# A minibinder against a phage gp6-like connector protein

The target is a phage gp6-like head-tail connector protein from Notoacmeibacter, or possibly one domain of it. Its binding site consists mainly of strands and loops, where aromatic side chains and exposed backbone lie among charged groups.

Target sequence: MALFRTAGPEPEPISLADAKAHLRVDHDTEDELIAALIVMAREVTERRCSLVLGRQNWRLTCDAVCTAEPTLLPLHPVRAIDAVTVYDEFGVARALDVESYRLCGNRRPASVAFRTLPTAVDMENGVEIDIAAGFDADDIPAPLRQAMMLLIGQGYETRGGFSASEQPVAVPQGYEVLVQPFRLVRI

Starting sequence of the 68-residue minibinder: SYPLSEEGYEFIIRQLRKILKKMGLSDEEIERYVEEFKGIVAKREPKTYDELRDLMMEFTEAVREALQ

A model of the two together, with the target as the first chain:
Amino acid sequence: MALFRTAGPEPEPISLADAKAHLRVDHDTEDELIAALIVMAREVTERRCSLVLGRQNWRLTCDAVCTAEPTLLPLHPVRAIDAVTVYDEFGVARALDVESYRLCGNRRPASVAFRTLPTAVDMENGVEIDIAAGFDADDIPAPLRQAMMLLIGQGYETRGGFSASEQPVAVPQGYEVLVQPFRLVRI
Amino acid sequence: SYPLSEEGYEFIIRQLRKILKKMGLSDEEIERYVEEFKGIVAKREPKTYDELRDLMMEFTEAVREALQ
Repeated sequence: MALFRTAGPEPEPISLADAKAHLRVDHDTEDELIAALIVMAREVTERRCSLVLGRQNWRLTCDAVCTAEPTLLPLHPVRAIDAVTVYDEFGVARALDVESYRLCGNRRPASVAFRTLPTAVDMENGVEIDIAAGFDADDIPAPLRQAMMLLIGQGYETRGGFSASEQPVAVPQGYEVLVQPFRLVRI
Repeated sequence: SYPLSEEGYEFIIRQLRKILKKMGLSDEEIERYVEEFKGIVAKREPKTYDELRDLMMEFTEAVREALQ
């Protein structure tokens, strides 16, 4: 089972203009650096909170699925299932009818329930589930926006003086307070 | 088109093994072909999961023809 991004958010939840305003940068010569910091800040915060920030496309690959129990989608929020593709013993693709599966998206984690499936031979080479996921940029909580801004600021301040022997390993002061309410509780 | 993940790569390699096994190859033959495919991937450097899958399908067709 593998889960990976197939399309990042467009636009990013933190705009280049907003990041530059936060950094008090009034020139364009570091736009590529700042854009990279925006991506890093979003991905770090996504992993920390087990969230998807901005509208994105993801793919879950499975060796098998069944009608007896739903397939868990370890992403939040899941907005839609765009496609389910199965591969037969020769690797030939077949798209499942949209009526043969259902998104159960009002729980965390979301899941896909399969009503009907082709035979095991028709799925021998696995299943791909294409997932639309993520908060709209306008729906991202303000504390998470601020947490991402803290990471951008830290990354910008440390890049110009960084020695090859030193690696920053700590998140900025105050970052944990901002993200902790959004992290999953493990029981 | 987005970057190829290690997990996606490993999933495709697992599929390749299953397809080769269906061709009637021994476990030793399967691993030789898998190593050959990995070498092709290292040389071609596919950028996305879909490019890797297409390359795997091309490879299996070539193997199938060689066995006839």

Initially, the binder's N-terminal loop lies along target residues F4 to G8. Helix 1 meets the target around T61 to D63, E89, F90, E124 and N125, while helix 3 faces target F4, R59, Y87, G91 and E128.

All structures and binding changes here are computed predictions, not experimental observations. Each step makes one swap in the template, meaning the best binder so far.

1. K18A shortens a helix 1 lysine that hydrogen-bonds to the backbone of target E124. In the prediction, K18A seems to diminish affinity, and the starting design remains the template. The variant cannot be placed reliably on the target, so the lost polar reach is only a tentative explanation.

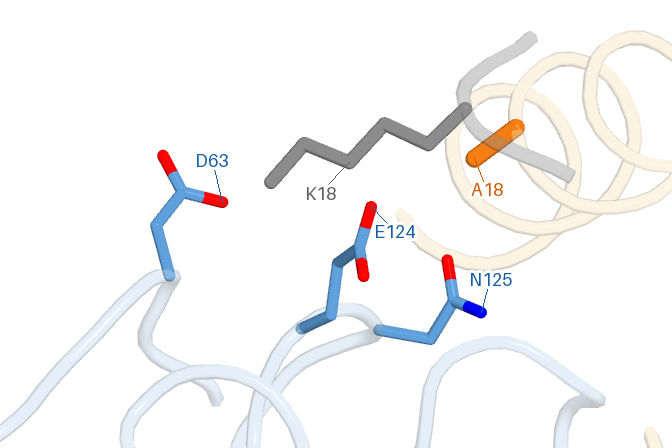
K18A near target D63, E124 and N125, with the old side chain gray, the new one orange and target residues blue. Dashes in these pictures mark polar contacts in a single prediction; the text goes by what most predictions agree on, which may be fewer bonds.

2. F11W enlarges a helix 1 ring that rests against target T61 and C62. The predicted binding verdict for F11W is much improved, and this variant becomes the template. Tryptophan keeps those neighbors and also reaches target M1 and D63. Binder K18 gains a salt bridge to target D63, although binder S5, E7 and Q15 lose packing. The broader ring probably covers this patch more completely.

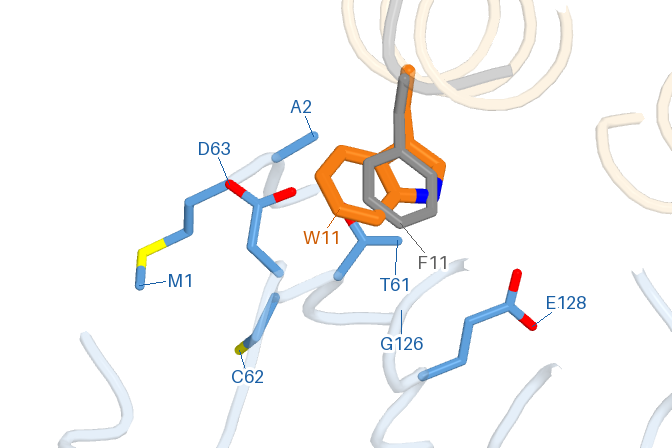
F11W with target residues including M1, T61, C62 and D63.

3. Y2N replaces a loop tyrosine that lies along target R5 to G8, hydrogen-bonds to R5 and E43, and pairs backbone to backbone with T6. The mutation is predicted to compromise affinity severely and is dropped. Asparagine retains only packing against target T6, suggesting that a small amide offers too little surface to hold the loop against the strand.

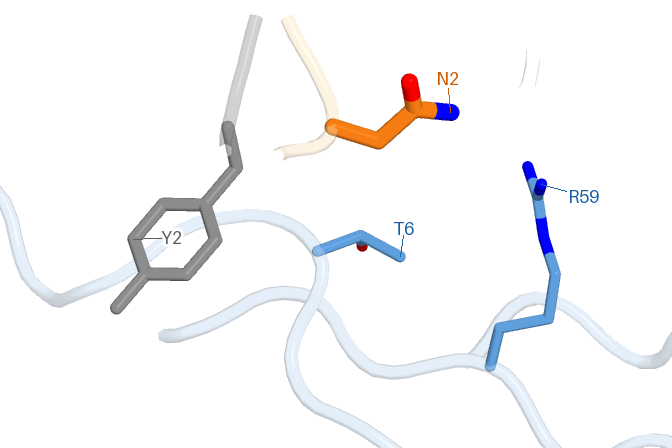
Y2N with target T6 and R59, the old binder superimposed on the new pose.

4. M56R changes a helix 3 methionine that has no persistent target contact. For M56R, the computed binding verdict is favorable, and the swap joins F11W in the template. Arginine lies against target G91 and hydrogen-bonds to its backbone. Binder Q15 gains a bond to the target N125 backbone, while binder K18 loses its bond to target E124 and binder M57 eases away from G91. A long hydrogen-bond donor appears to suit this exposed loop.

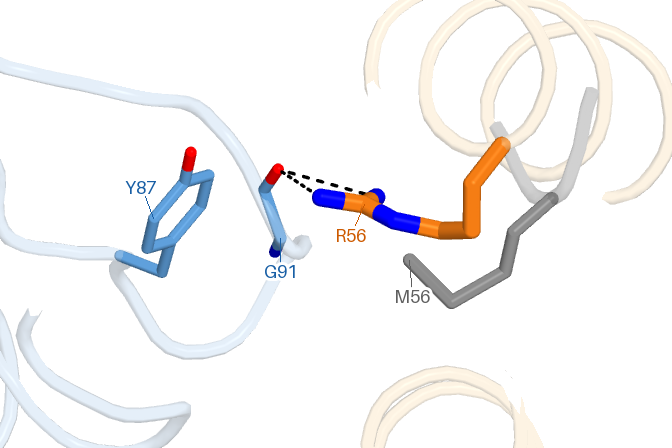
M56R beside target Y87 and G91.

5. R56L exchanges that arginine, bonded to target G91, for a branched hydrocarbon. R56L pushes predicted binding downward, so arginine stays. Leucine finds no lasting partner, and the contact changes at binder Q15, K18 and M57 reverse. Since methionine and leucine both trail arginine, polar reach probably matters more here than hydrophobicity.

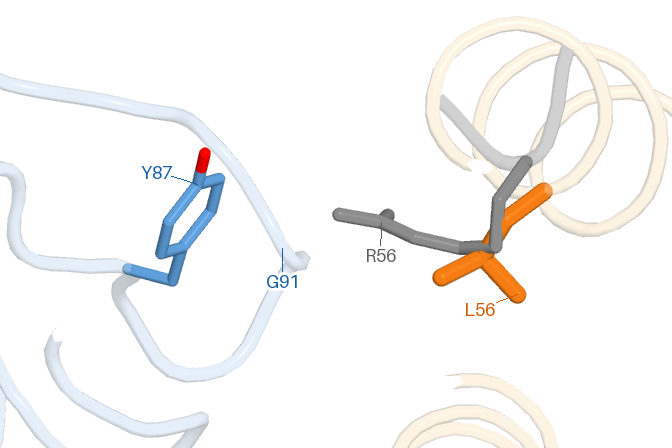
R56L beside target Y87 and G91.

6. R14D reverses the charge of a helix 1 residue that forms a salt bridge with target D63. R14D seems to leave modelled affinity intact, and the template is unchanged. Aspartate makes no regular target contact. The bridge may be dispensable because exposed ion pairs compete with water, and because binder K18 also pairs with D63.

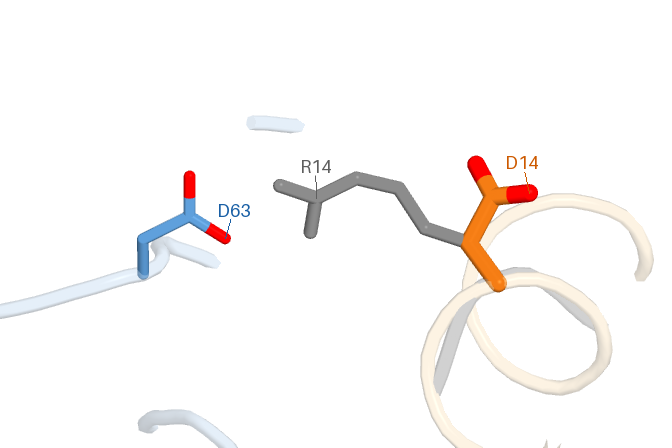
R14D with target D63.

7. M57V shortens a helix 3 residue that only grazes target Y87, G91 and A93. The computed binding verdict for M57V is worsened, and methionine is kept. Valine brushes target G91 alone. Such faint contacts hardly explain the loss, though valine's β-branching may fit the helix less well.

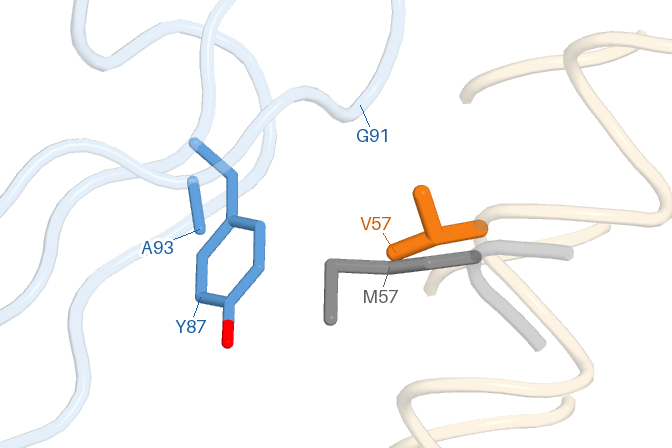
M57V with target Y87, G91 and A93.

8. S1R puts a long cation at the binder's N-terminus, where serine lightly touches target T6. The mutation is expected to compromise affinity and is set aside. Arginine settles on no target residue, while binder K18 regains its bond to the target E124 backbone. These contacts offer no clear cause.

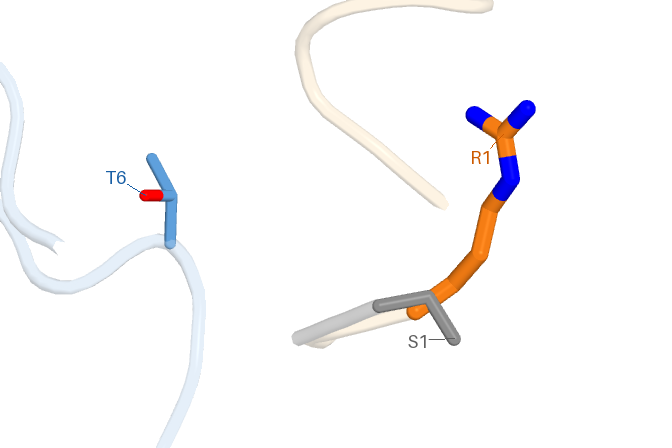
S1R with target T6.

9. G39R adds a side chain in helix 2, at a glycine with no sustained target contact. Looking at G39R, the predicted binding verdict is neutral, and the template keeps glycine. Arginine also fails to engage the target, presumably because the position lies outside the interface.

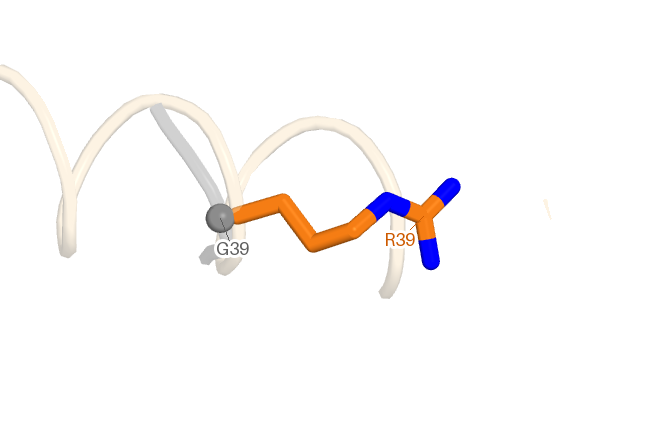
G39R, with no target residue close enough to be drawn.

10. Y2H puts a smaller ring in place of the loop tyrosine, which lies along target R5 to G8 and hydrogen-bonds to R5 and the T6 backbone. Y2H moves predicted binding essentially nowhere, and tyrosine stays. Histidine preserves packing on target R5 to A7 and the backbone pairing, while binder K18 switches from target D63 to the E124 backbone. Set beside asparagine, this suggests that a ring supporting the backbone pairing matters more than the bond to R5.

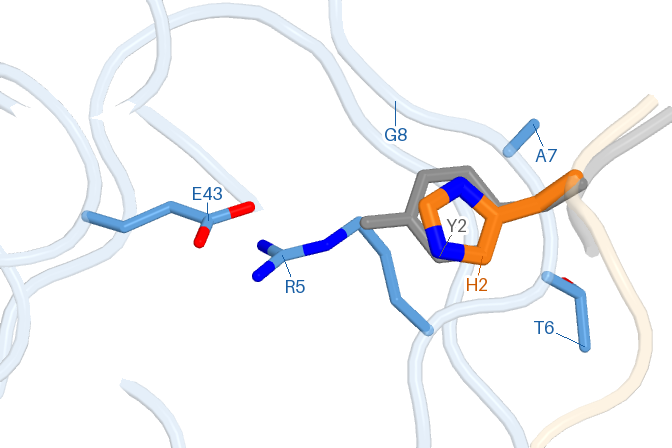
Y2H with target R5, T6, A7, G8 and E43.

11. Y49M replaces a helix 3 tyrosine that sits against target F4, R59 and E128 and hydrogen-bonds to E128. Y49M seems to leave computed affinity about the same and is not adopted. Methionine packs against target F4 and T6. Binder S5 gains contact with target F4, and binder W11 reaches target G126 and bonds to E128, while binder K18 and K22 lose contacts. Nonpolar contact with F4 may suffice, helped by these adjustments.

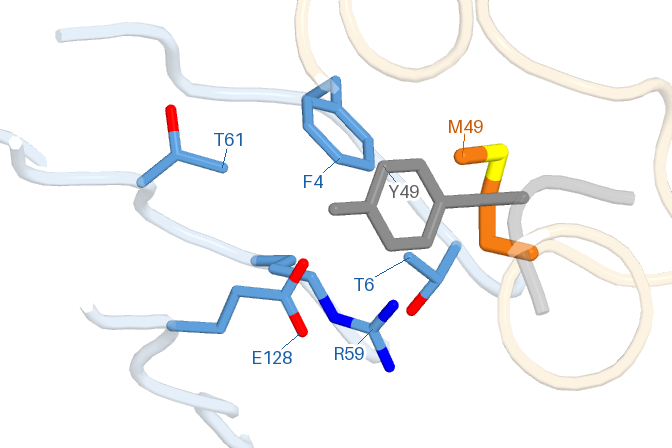
Y49M with target F4, T6, R59, T61 and E128.

12. R53V removes a helix 3 arginine that leans on target Y87 and forms a salt bridge with E128, despite lying near the target's positive R59. The predicted binding verdict for R53V is worsened, so the template stands. Valine still meets Y87, and binder K18 regains its bond to the target E124 backbone. The lost salt bridge apparently outweighs any relief from repulsion.

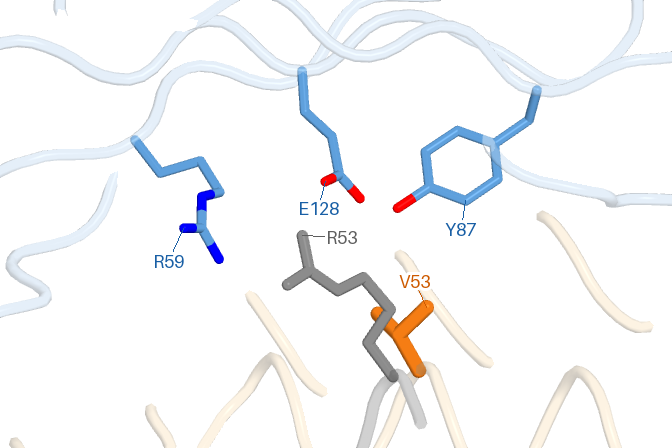
R53V with target R59, Y87 and E128.

13. Q15F substitutes a ring for the helix 1 amide that hydrogen-bonds to the backbone of target N125. The mutation greatly compromises predicted affinity and is discarded. No dependable bound arrangement emerges, so the new contacts are uncertain. Phenylalanine cannot supply the hydrogen bond and may also crowd the target backbone.

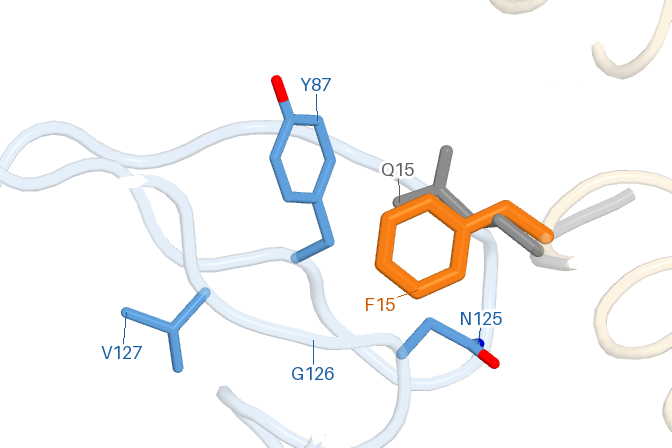
Q15F with target Y87, N125, G126 and V127.

14. Y49K introduces a charge where the helix 3 tyrosine meets target F4, R59 and E128. For Y49K, the modelled binding verdict is strongly unfavorable, and tyrosine remains. Lysine merely skims target R59, and binder Y2 loses its bond to target R5 and its packing on R5 and T6. New packing by binder W11 and M57 does not compensate. Given that methionine is tolerated, the likely problem is lost nonpolar contact with F4, together with a cation near R59.

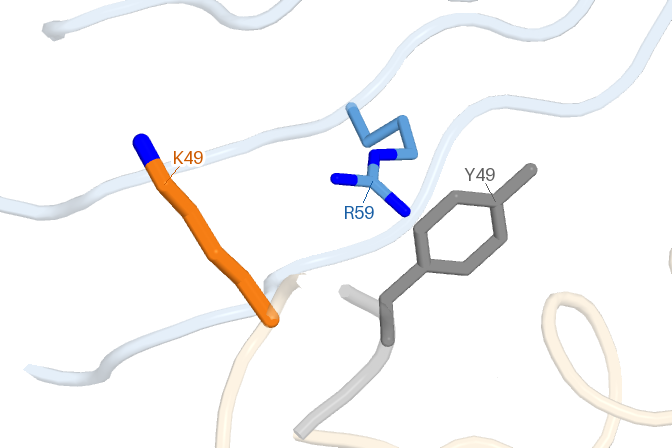
Y49K with target R59, the old binder superimposed on the new pose.

15. G8Q adds a side chain to a helix 1 glycine that is just within reach of target F4. G8Q pushes predicted binding sharply downward, and glycine is retained. Glutamine does pack against F4, but contacts shift along the helix. Binder W11 trades target C62 for G126 and a bond to D63, binder Q15 gains packing, and binder K18 and K22 lose contacts with target D63 and E124, respectively. The added bulk may displace a closely seated helix.

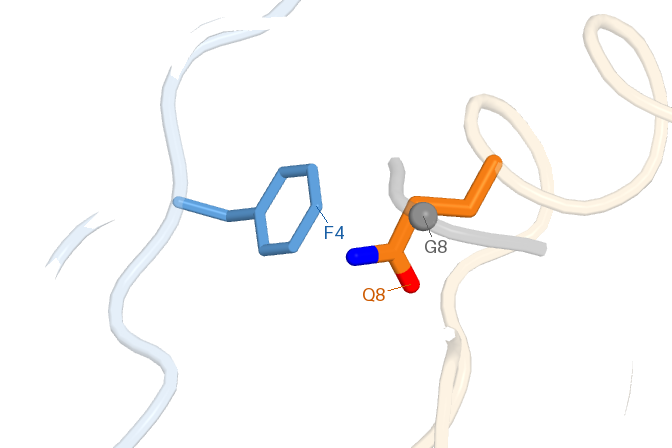
G8Q in the binder, with target F4.

16. E7D shortens a helix 1 acid that rests on target F4. E7D seems to leave predicted affinity intact, and the template keeps glutamate. Aspartate only brushes target A2 and L3, which suggests that the original packing contributes little.

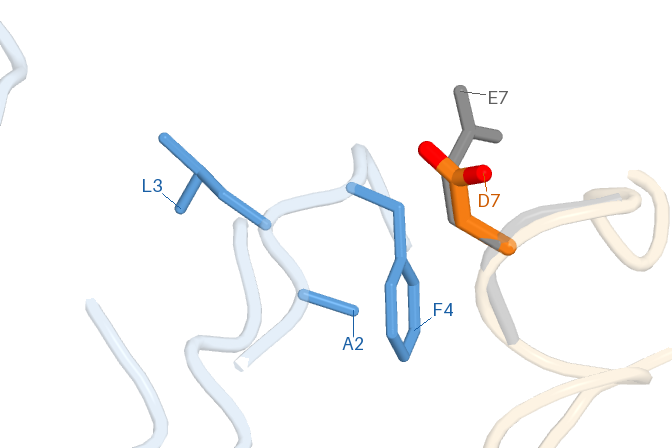
E7D with target A2, L3 and F4.

17. K18Y replaces the helix 1 lysine, now paired with target D63, with an aromatic residue. The computed binding verdict for K18Y is worsened, and lysine stays. Tyrosine lies against target E124 and N125 but forms no salt bridge. Together with the alanine result, this points to a preference for a flexible cation between target D63 and E124.

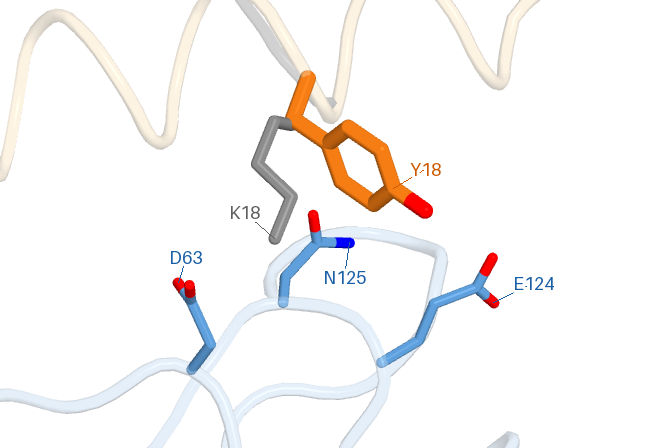
K18Y with target D63, E124 and N125.

18. R53E reverses the charge of the helix 3 arginine that touches target Y87 and pairs with E128. The mutation is predicted to compromise affinity and is not carried forward. Glutamate packs against Y87 and hydrogen-bonds to it, and binder S5 and K18 gain contacts, but a negative charge now sits near target E128. As with valine, the missing salt bridge is the likely cost.

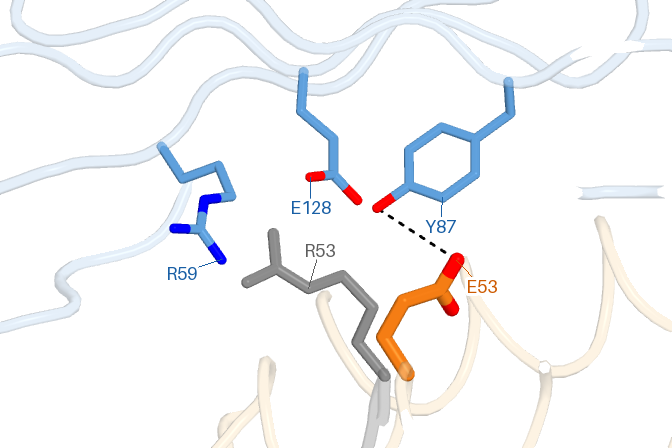
R53E with target R59, Y87 and E128.

The best design overall carries F11W and M56R. It is predicted to bind far better than the starting design, and its interface is modelled with confidence.

Final sequence: SYPLSEEGYEWIIRQLRKILKKMGLSDEEIERYVEEFKGIVAKREPKTYDELRDLRMEFTEAVREALQ

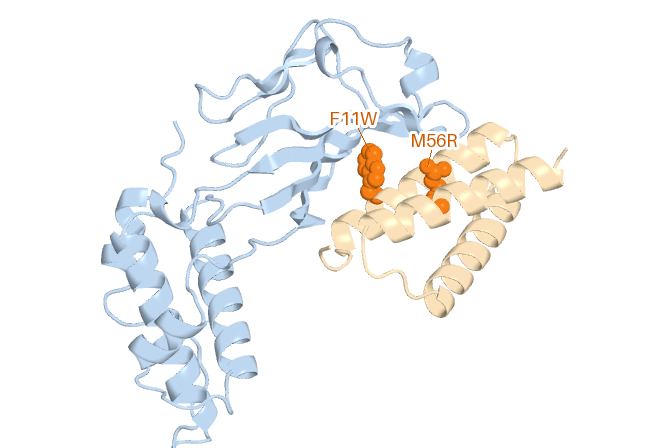
The final complex, with the target pale blue, the binder pale orange and the side chains that differ from the start as orange spheres.

On binder helix 1, the predictions favor a broad aromatic at position 11, where tryptophan covers target T61 to D63. They also favor glycine at 8 beside target F4, glutamine at 15 for the target N125 backbone, and lysine at 18 near target D63 and E124. In the binder's N-terminal loop, position 2 does best with a ring, tyrosine or histidine, lying along the target strand around T6.

On helix 3, they favor tyrosine or methionine at 49 against target F4, arginine at 53 for target E128, arginine at 56 for the target G91 backbone, and methionine over valine at 57. Binder positions 7, 14 and 39 tolerate the swaps tried, whereas arginine at 1 is disfavored. The changes most worth avoiding, by predicted binding, are a small amide at 2, added bulk at 8, a nonpolar ring at 15 and a positive charge at 49.